Interviewer: The target is a DUF2249 domain-containing protein from the Terrabacteria group: MSENTQTANSSQTASAPVETLDVRTIVPMNRHTLIFQTFDALSNGAAFELVNDHDPKPLYYQFAAEMPGAFTWDYIERGPAVWRVRIGKPTKATLETESGKVG

The starting nanobody, numbered sequentially along its chain, is: QVQLQESGGGLVQPGGSLRLSCAASGSLSILNMMGWYRQTPGNQRELVATIISVGLKLYADSLKGRFTISRENAENTVYLQMNSLKPEDTAIYYCKYKMIIGRYYSIDYWGQGTQVTVSS

This is the structural model for those sequences.
């Protein structure tokens, strides 16, 4: 494989159904509730892409505080107008200690 | 108090298609998830697909590409389009409505189930 780095990441863009949660049209008071409920509904190893109108850094701190080691967070687009973050659950083996905190 | 009415199940040959529908009524919430689970005898219900009230769809990995969940606007009706059906898809399919109340609090409502049988 001549493009091993791009090939490893392209499975998420080409074949995996990474669905988009666009919260820009949702009233702010409901955004975090919906995001956490969406995250809870994910299978291990699955992810969704959050679309926001600003850097969701406060959300990251909530995930880090409440579910350390039990989530993944990858910026896909860093503004200034549109922010895209892929949020997911790691594989089952990575979750052994942190899943007790979530559950 | 949410009531769910499922329809669309039945007998179909391998390779065939079915479309399930589920209509929710009663005291519905703006924040919800609706989806489909299936169960074979002696096993737990397993996720097939779910759609969040704002349109995001989640699928069981093994079923993506064959099954599609959708929702009508102004609706409380979700559909599951099942294509290229295999005998292993034979199960009772249950609609679920999840009423989202808070970040970590929700109430689940289930339909009565509809049988899908894939057999030649």
């Amino acid at each position: 494989m001549s493009e091993n780095t791009q090939t490893a990441n392209s499975s998420q863009t080409a074949s995996a159904p990474v669905e988009t949660l666009d919260v820009r049209t949702i009233v702010p008071m409901n955004r975090h509730t919906l995001i956490f409920q969406t995250f809870d509904a994910l299978s291990n190893g699955a992810a969704f892409e959050l679309v926001n109108d600003h850097d969701p850094k406060p959300l990251y701190y909530q995930f880090a505080a409440e579910m350390p080691g039990a989530f993944t967070w990858d910026y896909i687009e860093r503004g200034p107008a549109v922010w895209r973050v892929r949020i997911g659950k790691p594989t089952k083996a990575t979750l052994e200690t942190e899943s007790g905190k979530v559950g | 108090q949410v009531q769910l009415q499922e329809s669309g199940g039945g007998l179909v040959q391998p390779g065939g298609s079915l479309r399930l529908s589920c209509a929710a009524s009663g005291s519905l919430s703006i924040l919800n998830m609706m989806g489909w689970y299936r169960q074979t005898p002696g096993n737990q219900r397993e996720l097939v697909a779910t759609i969040i009230s704002v349109g995001l769809k989640l699928y069981a990995d093994s079923l993506k590409g064959r099954f599609t969940i959708s929702r009508e606007n102004a609706e409380n009706t979700v559909y599951l389009q099942m294509n290229s059906l295999k005998p292993e898809d034979t199960a009772i399919y249950y609609c679920k409505y999840k009423m989202i109340i808070g970040r970590y609090y929700s109430i689940d409502y289930w339909g009565q189930g509809t049988q899908v049988t894939v057999s030649s």

How does it sit?

Designer: All structures and binding outcomes here are predictions, with no measured affinities behind them. CDR1 rests on target N30, Q37 and A41. CDR2 covers a largely hydrophobic patch, with binder L56 against target E19, T20, L21, T38 and F48. CDR3 hydrogen-bonds to target Q37, while its R103 and Y104 reach target F36 and E66. This is the initial baseline.

Interviewer: The first step is L31F/G102P/R103K. L31 lies against target N30, G102 bonds through its backbone to Q37, and R103 pairs with E66. Explain what this does to binding.

Designer: It severely impairs predicted binding, leaving no reliable pose. Proline restricts the backbone and lacks an amide hydrogen, which may disrupt bonding to target Q37, though the replacements aren't tested separately.

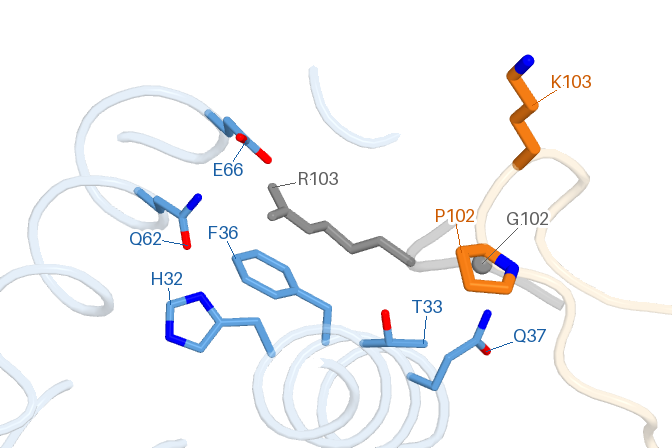
R103K and G102P overlaid on the earlier pose near target Q37 and E66, with old side chains gray, new ones orange and target residues blue. Dashes in these pictures mark polar contacts in a single prediction; the discussion ignores those that don't recur across predictions.

Interviewer: In K57R/I100L/G102T, K57 has a backbone bond to target E19, and the other two contact Q37. Is binding tightened or loosened?

Designer: Tightened, by the prediction, so this becomes the baseline. R57 adds a salt bridge to target E19, plausibly helped by arginine's reach. L100 and T102 keep their contacts, and binder Y105 takes over from R103 in backbone bonding to target Q37.

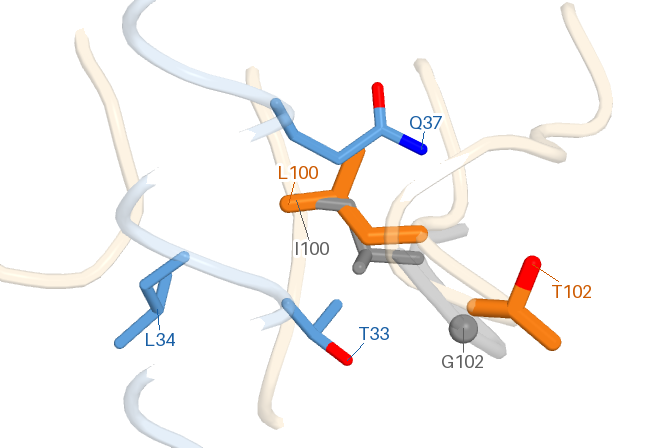
I100L and G102T beside target T33, L34 and Q37.

Interviewer: S53 grazes target L34, V54 rests on I26, and Y105 bonds to Q37. How would you describe the impact of S53N/V54P/Y105W?

Designer: Negligible, the model suggests, so the baseline stays. N53 makes no lasting contact, P54 leans on target L21 instead, and W105 keeps the bond, probably because it comes from the backbone.

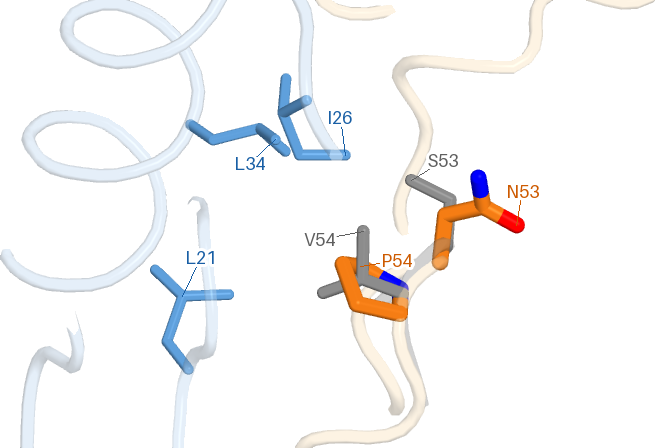
V54P and S53N near target L21, I26 and L34.

Interviewer: How does S53L/V54I/L56S/R103E look? Beyond the two CDR2 positions just discussed, it replaces L56, on target L21 and F48, and R103, on F36.

Designer: Very poor; predicted binding collapses, with no dependable pose. Serine would leave the hydrophobic patch uncovered, and glutamate would bring like charge near target E66. Either could contribute.

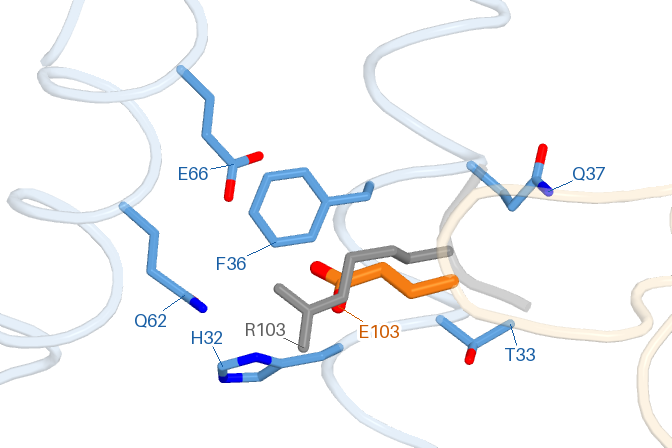
R103E overlaid on the earlier pose near target F36, Q62 and E66.

Interviewer: M33 lies across target Q37 and A41, and T102 bonds to Q37. What does M33L/T102R do?

Designer: It sharply weakens modelled binding. R102 keeps its bond, but L33 only skims both target residues, and binder Y105 loses its bond. Methionine's longer, flexible chain may fit this helix face better.

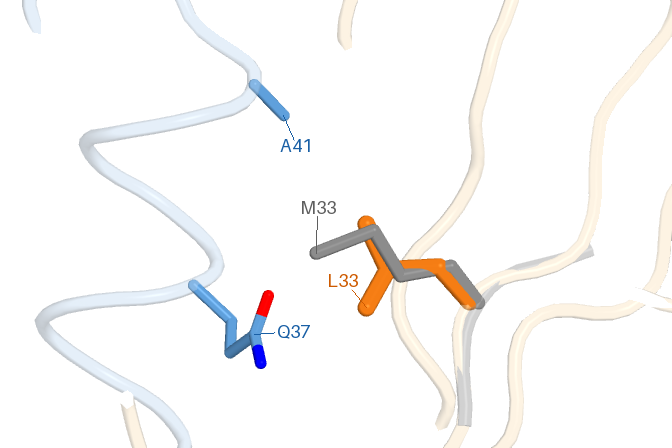
M33L by target Q37 and A41, with the old binder overlaid on the new pose.

Interviewer: Next is L31H/G55E/L100P/T102G. L31 contacts target N30, T33 and L34, G55 brushes E19, and L100 and T102 meet Q37. Tighter or looser?

Designer: Far looser, as computed, with no trustworthy pose. E55 might repel target E19, and proline could distort CDR3. Glycine at 102 is less suspect, since the starting design has it.

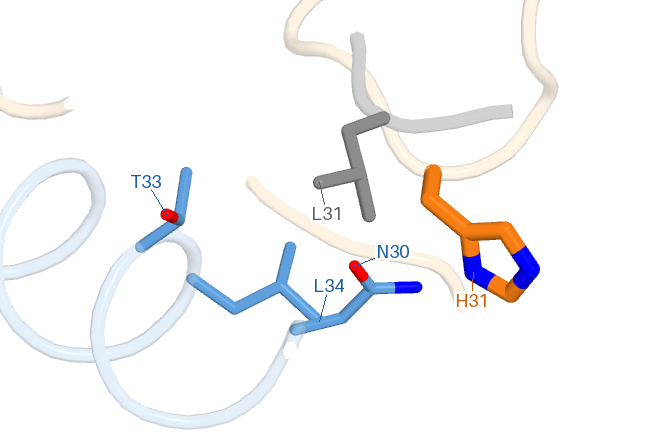
L31H overlaid on the earlier pose near target N30, T33 and L34.

Interviewer: L58 sits on target A41 and L42, and Y104 hydrogen-bonds to E66. What is the impact of L58I/Y104H?

Designer: Positive, the prediction says, and both are carried forward. The new residues keep those interactions, while binder V54 loses target I26 and L56 loses T20. The contacts don't explain the gain.

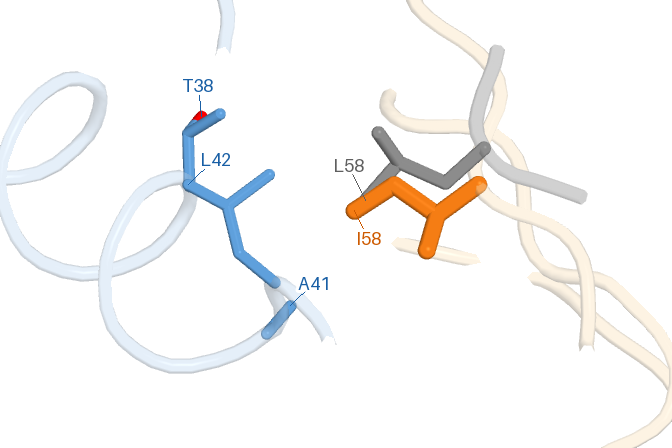
L58I beside target T38, A41 and L42.

Interviewer: How about I52T/T102N/H104Y? I52 lightly touches target L21 and T38, T102 bonds to Q37, and H104 to E66.

Designer: Unremarkable, with predicted binding about level, so the baseline holds. T52 grazes target T38, both hydrogen bonds survive, and binder R103 gains one to target Q62. Either ring at 104 can apparently serve as a hydrogen-bond donor.

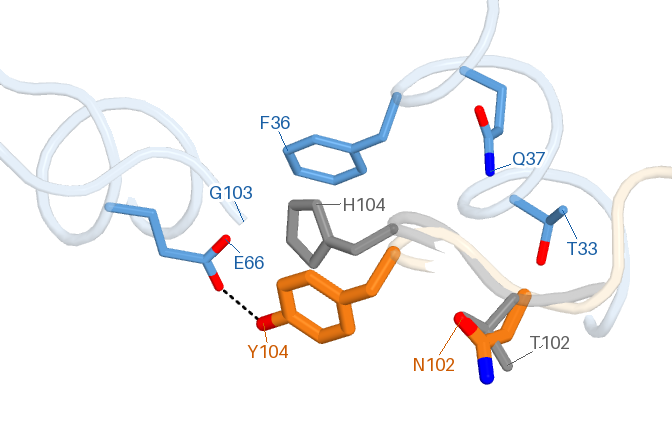
H104Y and T102N near target F36, Q37 and E66.

Interviewer: Explain the effect of L56A/T102V/R103I. L56 covers the patch around target L21, T102 bonds to Q37, and R103 contacts F36 and E66.

Designer: It impairs computed binding. A56 hardly reaches the target. V102 keeps its bond, and I103 lies on target H32 and F36 and gains backbone bonds, but cannot form the salt bridge. Lost hydrophobic cover and charge pairing probably outweigh the gains.

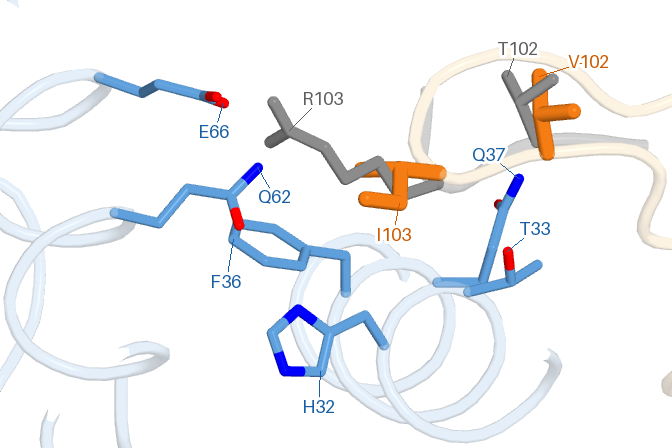
R103I and T102V near target H32, F36, Q37 and E66.

Interviewer: S53 is at the edge of target L34, while L100 and Y105 meet Q37. Does S53L/L100T/Y105N tighten or loosen binding?

Designer: It loosens it greatly in the model, and no clear pose emerges. Smaller polar residues may support CDR3 poorly, or leucine may crowd CDR2.

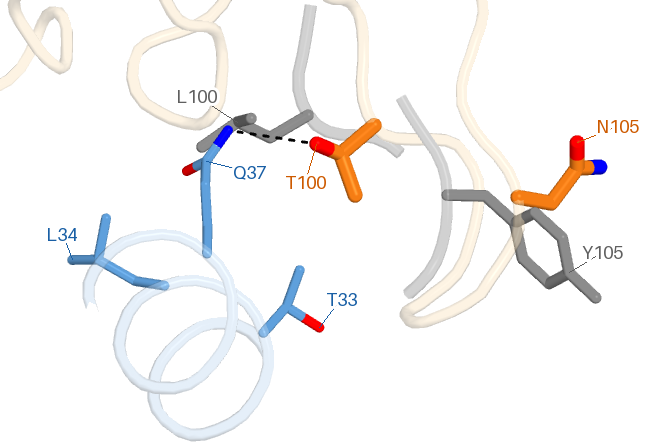
L100T and Y105N beside target T33, L34 and Q37.

Interviewer: In I30F/Y59F/K96E/H104G, I30 and Y59 skim target N30 and S43, K96 has no stable contact, and H104 bonds to E66. What is the impact?

Designer: Strongly negative, going by the prediction. The first three still contact little or nothing, and G104 loses the bond to target E66. That is the clearest loss, though the others could affect the nanobody's own structure.

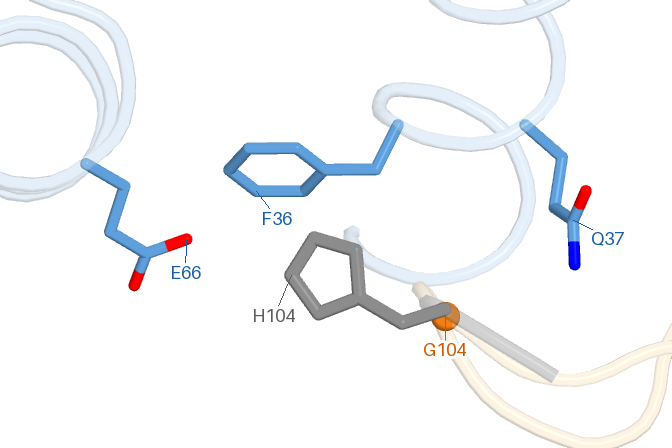
H104G near target F36, Q37 and E66.

Interviewer: How does S53A/L56I/R57K look? S53 grazes target L34, L56 reaches F48 and its neighbors, and R57 pairs with E19.

Designer: Poor; modelled binding deteriorates badly. A53 loses touch, I56 stays on the patch but misses target F48, and K57 loses both the salt bridge and the backbone bond. Shape seems to matter here beyond hydrophobicity or charge.

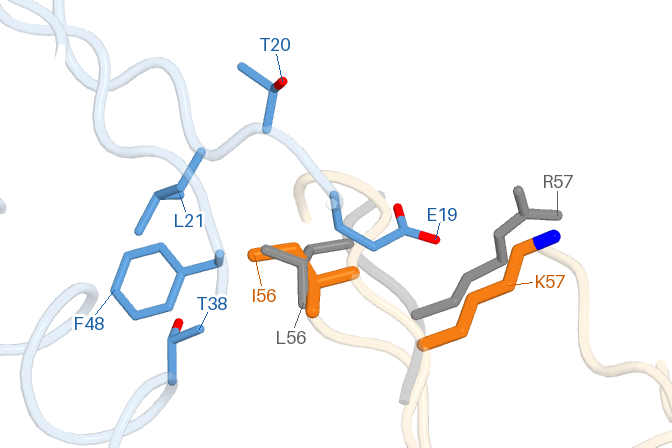
L56I and R57K near target E19, L21 and F48.

Interviewer: V54 and Y59 touch the target lightly, around L21 and at S43, while L100 and Y105 contact Q37. What does V54F/Y59W/L100D/Y105N do?

Designer: It greatly reduces predicted binding, and the pose becomes uncertain. The larger rings may crowd the interface, and aspartate puts a charge where leucine offered nonpolar packing.

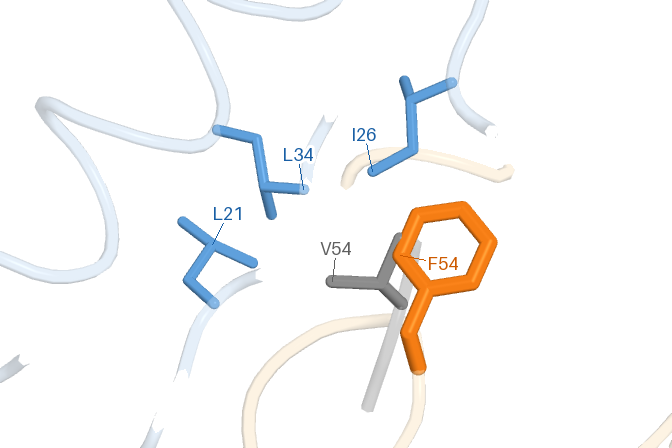
V54F near target L21, I26 and L34.

Interviewer: With R57K/L100I/T102S, the old residues hold target E19 through 57 and Q37 through the other two. Tightened or loosened?

Designer: Loosened, the model indicates. I100 and S102 preserve their contacts, but K57 again only brushes target E19, so the missing salt bridge is the likeliest cause.

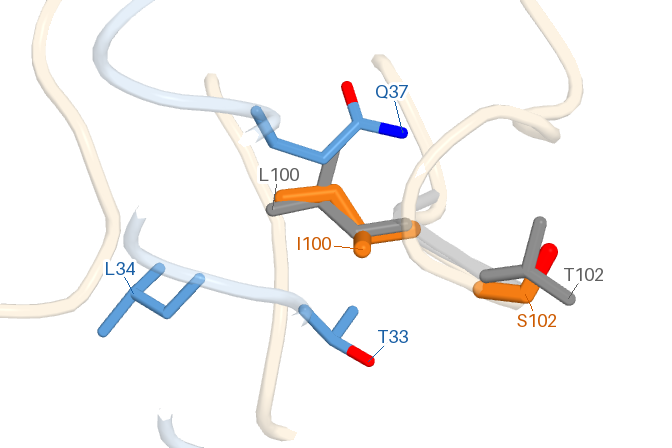
L100I and T102S beside target T33, L34 and Q37.

Interviewer: I52 and V54 lightly touch the area around target L21, M99 has no lasting contact, and I101 skims T33. How would you describe I52V/V54T/M99L/I101R?

Designer: Positive, as computed, and all four enter the baseline. V52 settles on target L34 and T54 on L21, while L99 and R101 add no contacts. Binder M33 gains target T38 and L56 regains T20, though L31 loses T33. The slightly smaller CDR2 side chains may allow closer seating.

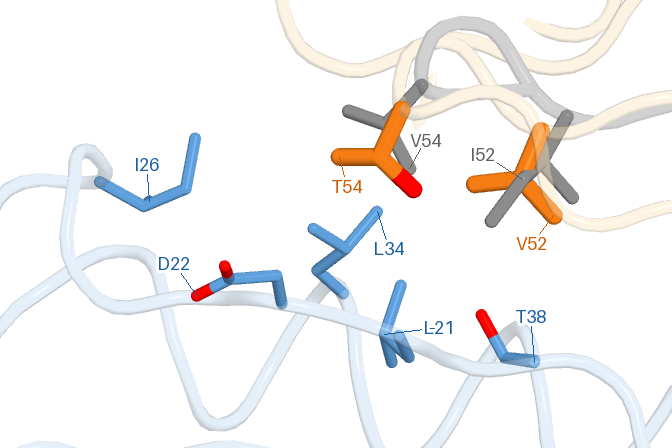
V54T and I52V near target L21, I26, L34 and T38.

Interviewer: How does M33I/V52F/L100I/S106G look? M33 spans target Q37, T38 and A41, V52 rests on L34, L100 on Q37, and S106 grazes Q37.

Designer: Very poor in the prediction, with no convincing pose. Phenylalanine may be too bulky at 52, and isoleucine may lack methionine's reach.

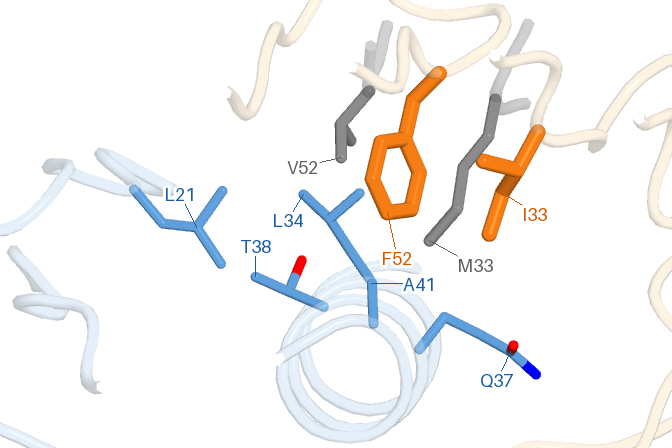
V52F and M33I near target L34, Q37, T38 and A41.

Interviewer: L56 covers the patch around target L21 and F48, and S106 brushes Q37. Explain what L56N/S106R does.

Designer: It impairs modelled binding heavily, without a settled pose. Burying a polar amide on that patch is probably costly, although arginine could also interfere.

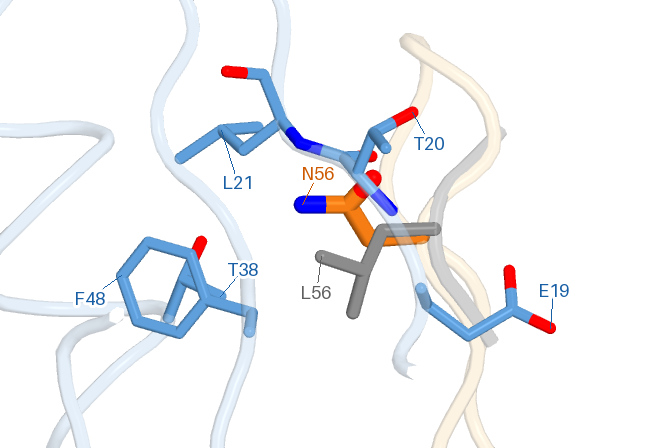
L56N overlaid on the earlier pose near target L21, T38 and F48.

Interviewer: Which design comes out best?

Designer: The one combining K57R/I100L/G102T, L58I/Y104H and I52V/V54T/M99L/I101R. It has a confidently modelled interface and is predicted to bind far better than the start: QVQLQESGGGLVQPGGSLRLSCAASGSLSILNMMGWYRQTPGNQRELVATIVSTGLRIYADSLKGRFTISRENAENTVYLQMNSLKPEDTAIYYCKYKLLRTRHYSIDYWGQGTQVTVSS

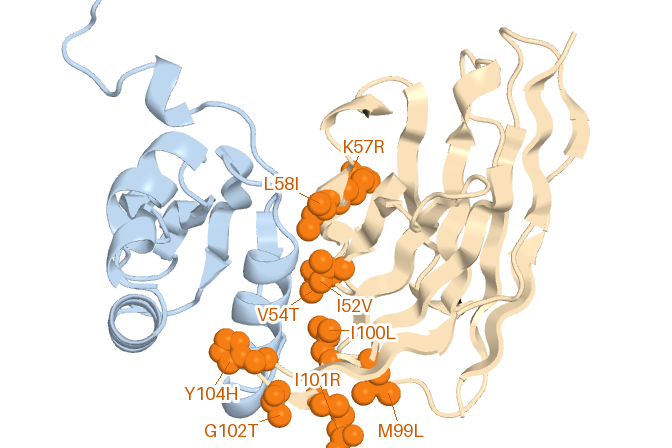
The final complex, with the target pale blue, the binder pale orange and side chains changed from the start as orange spheres.

Interviewer: What does this target want from a binder?

Designer: The predictions favor leucine at binder position 56 against target L21, T38 and F48, with arginine at 57 pairing with target E19. They favor methionine at 33 along the helix, flanked by compact side chains at 52 and 54 and aliphatic ones at 31 and 58.

In CDR3, they favor leucine at 100 and backbone bonds from 102 and 105, all directed at target Q37. Arginine at 103 and histidine or tyrosine at 104 suit target F36 and E66.

The warnings are inferences, since replacements always come in groups. Avoid shrinking L56 or making it polar, replacing M33, returning to lysine at 57, adding large rings at 52 or 54, putting proline at 100 or 102, and placing acids near target E19 or E66.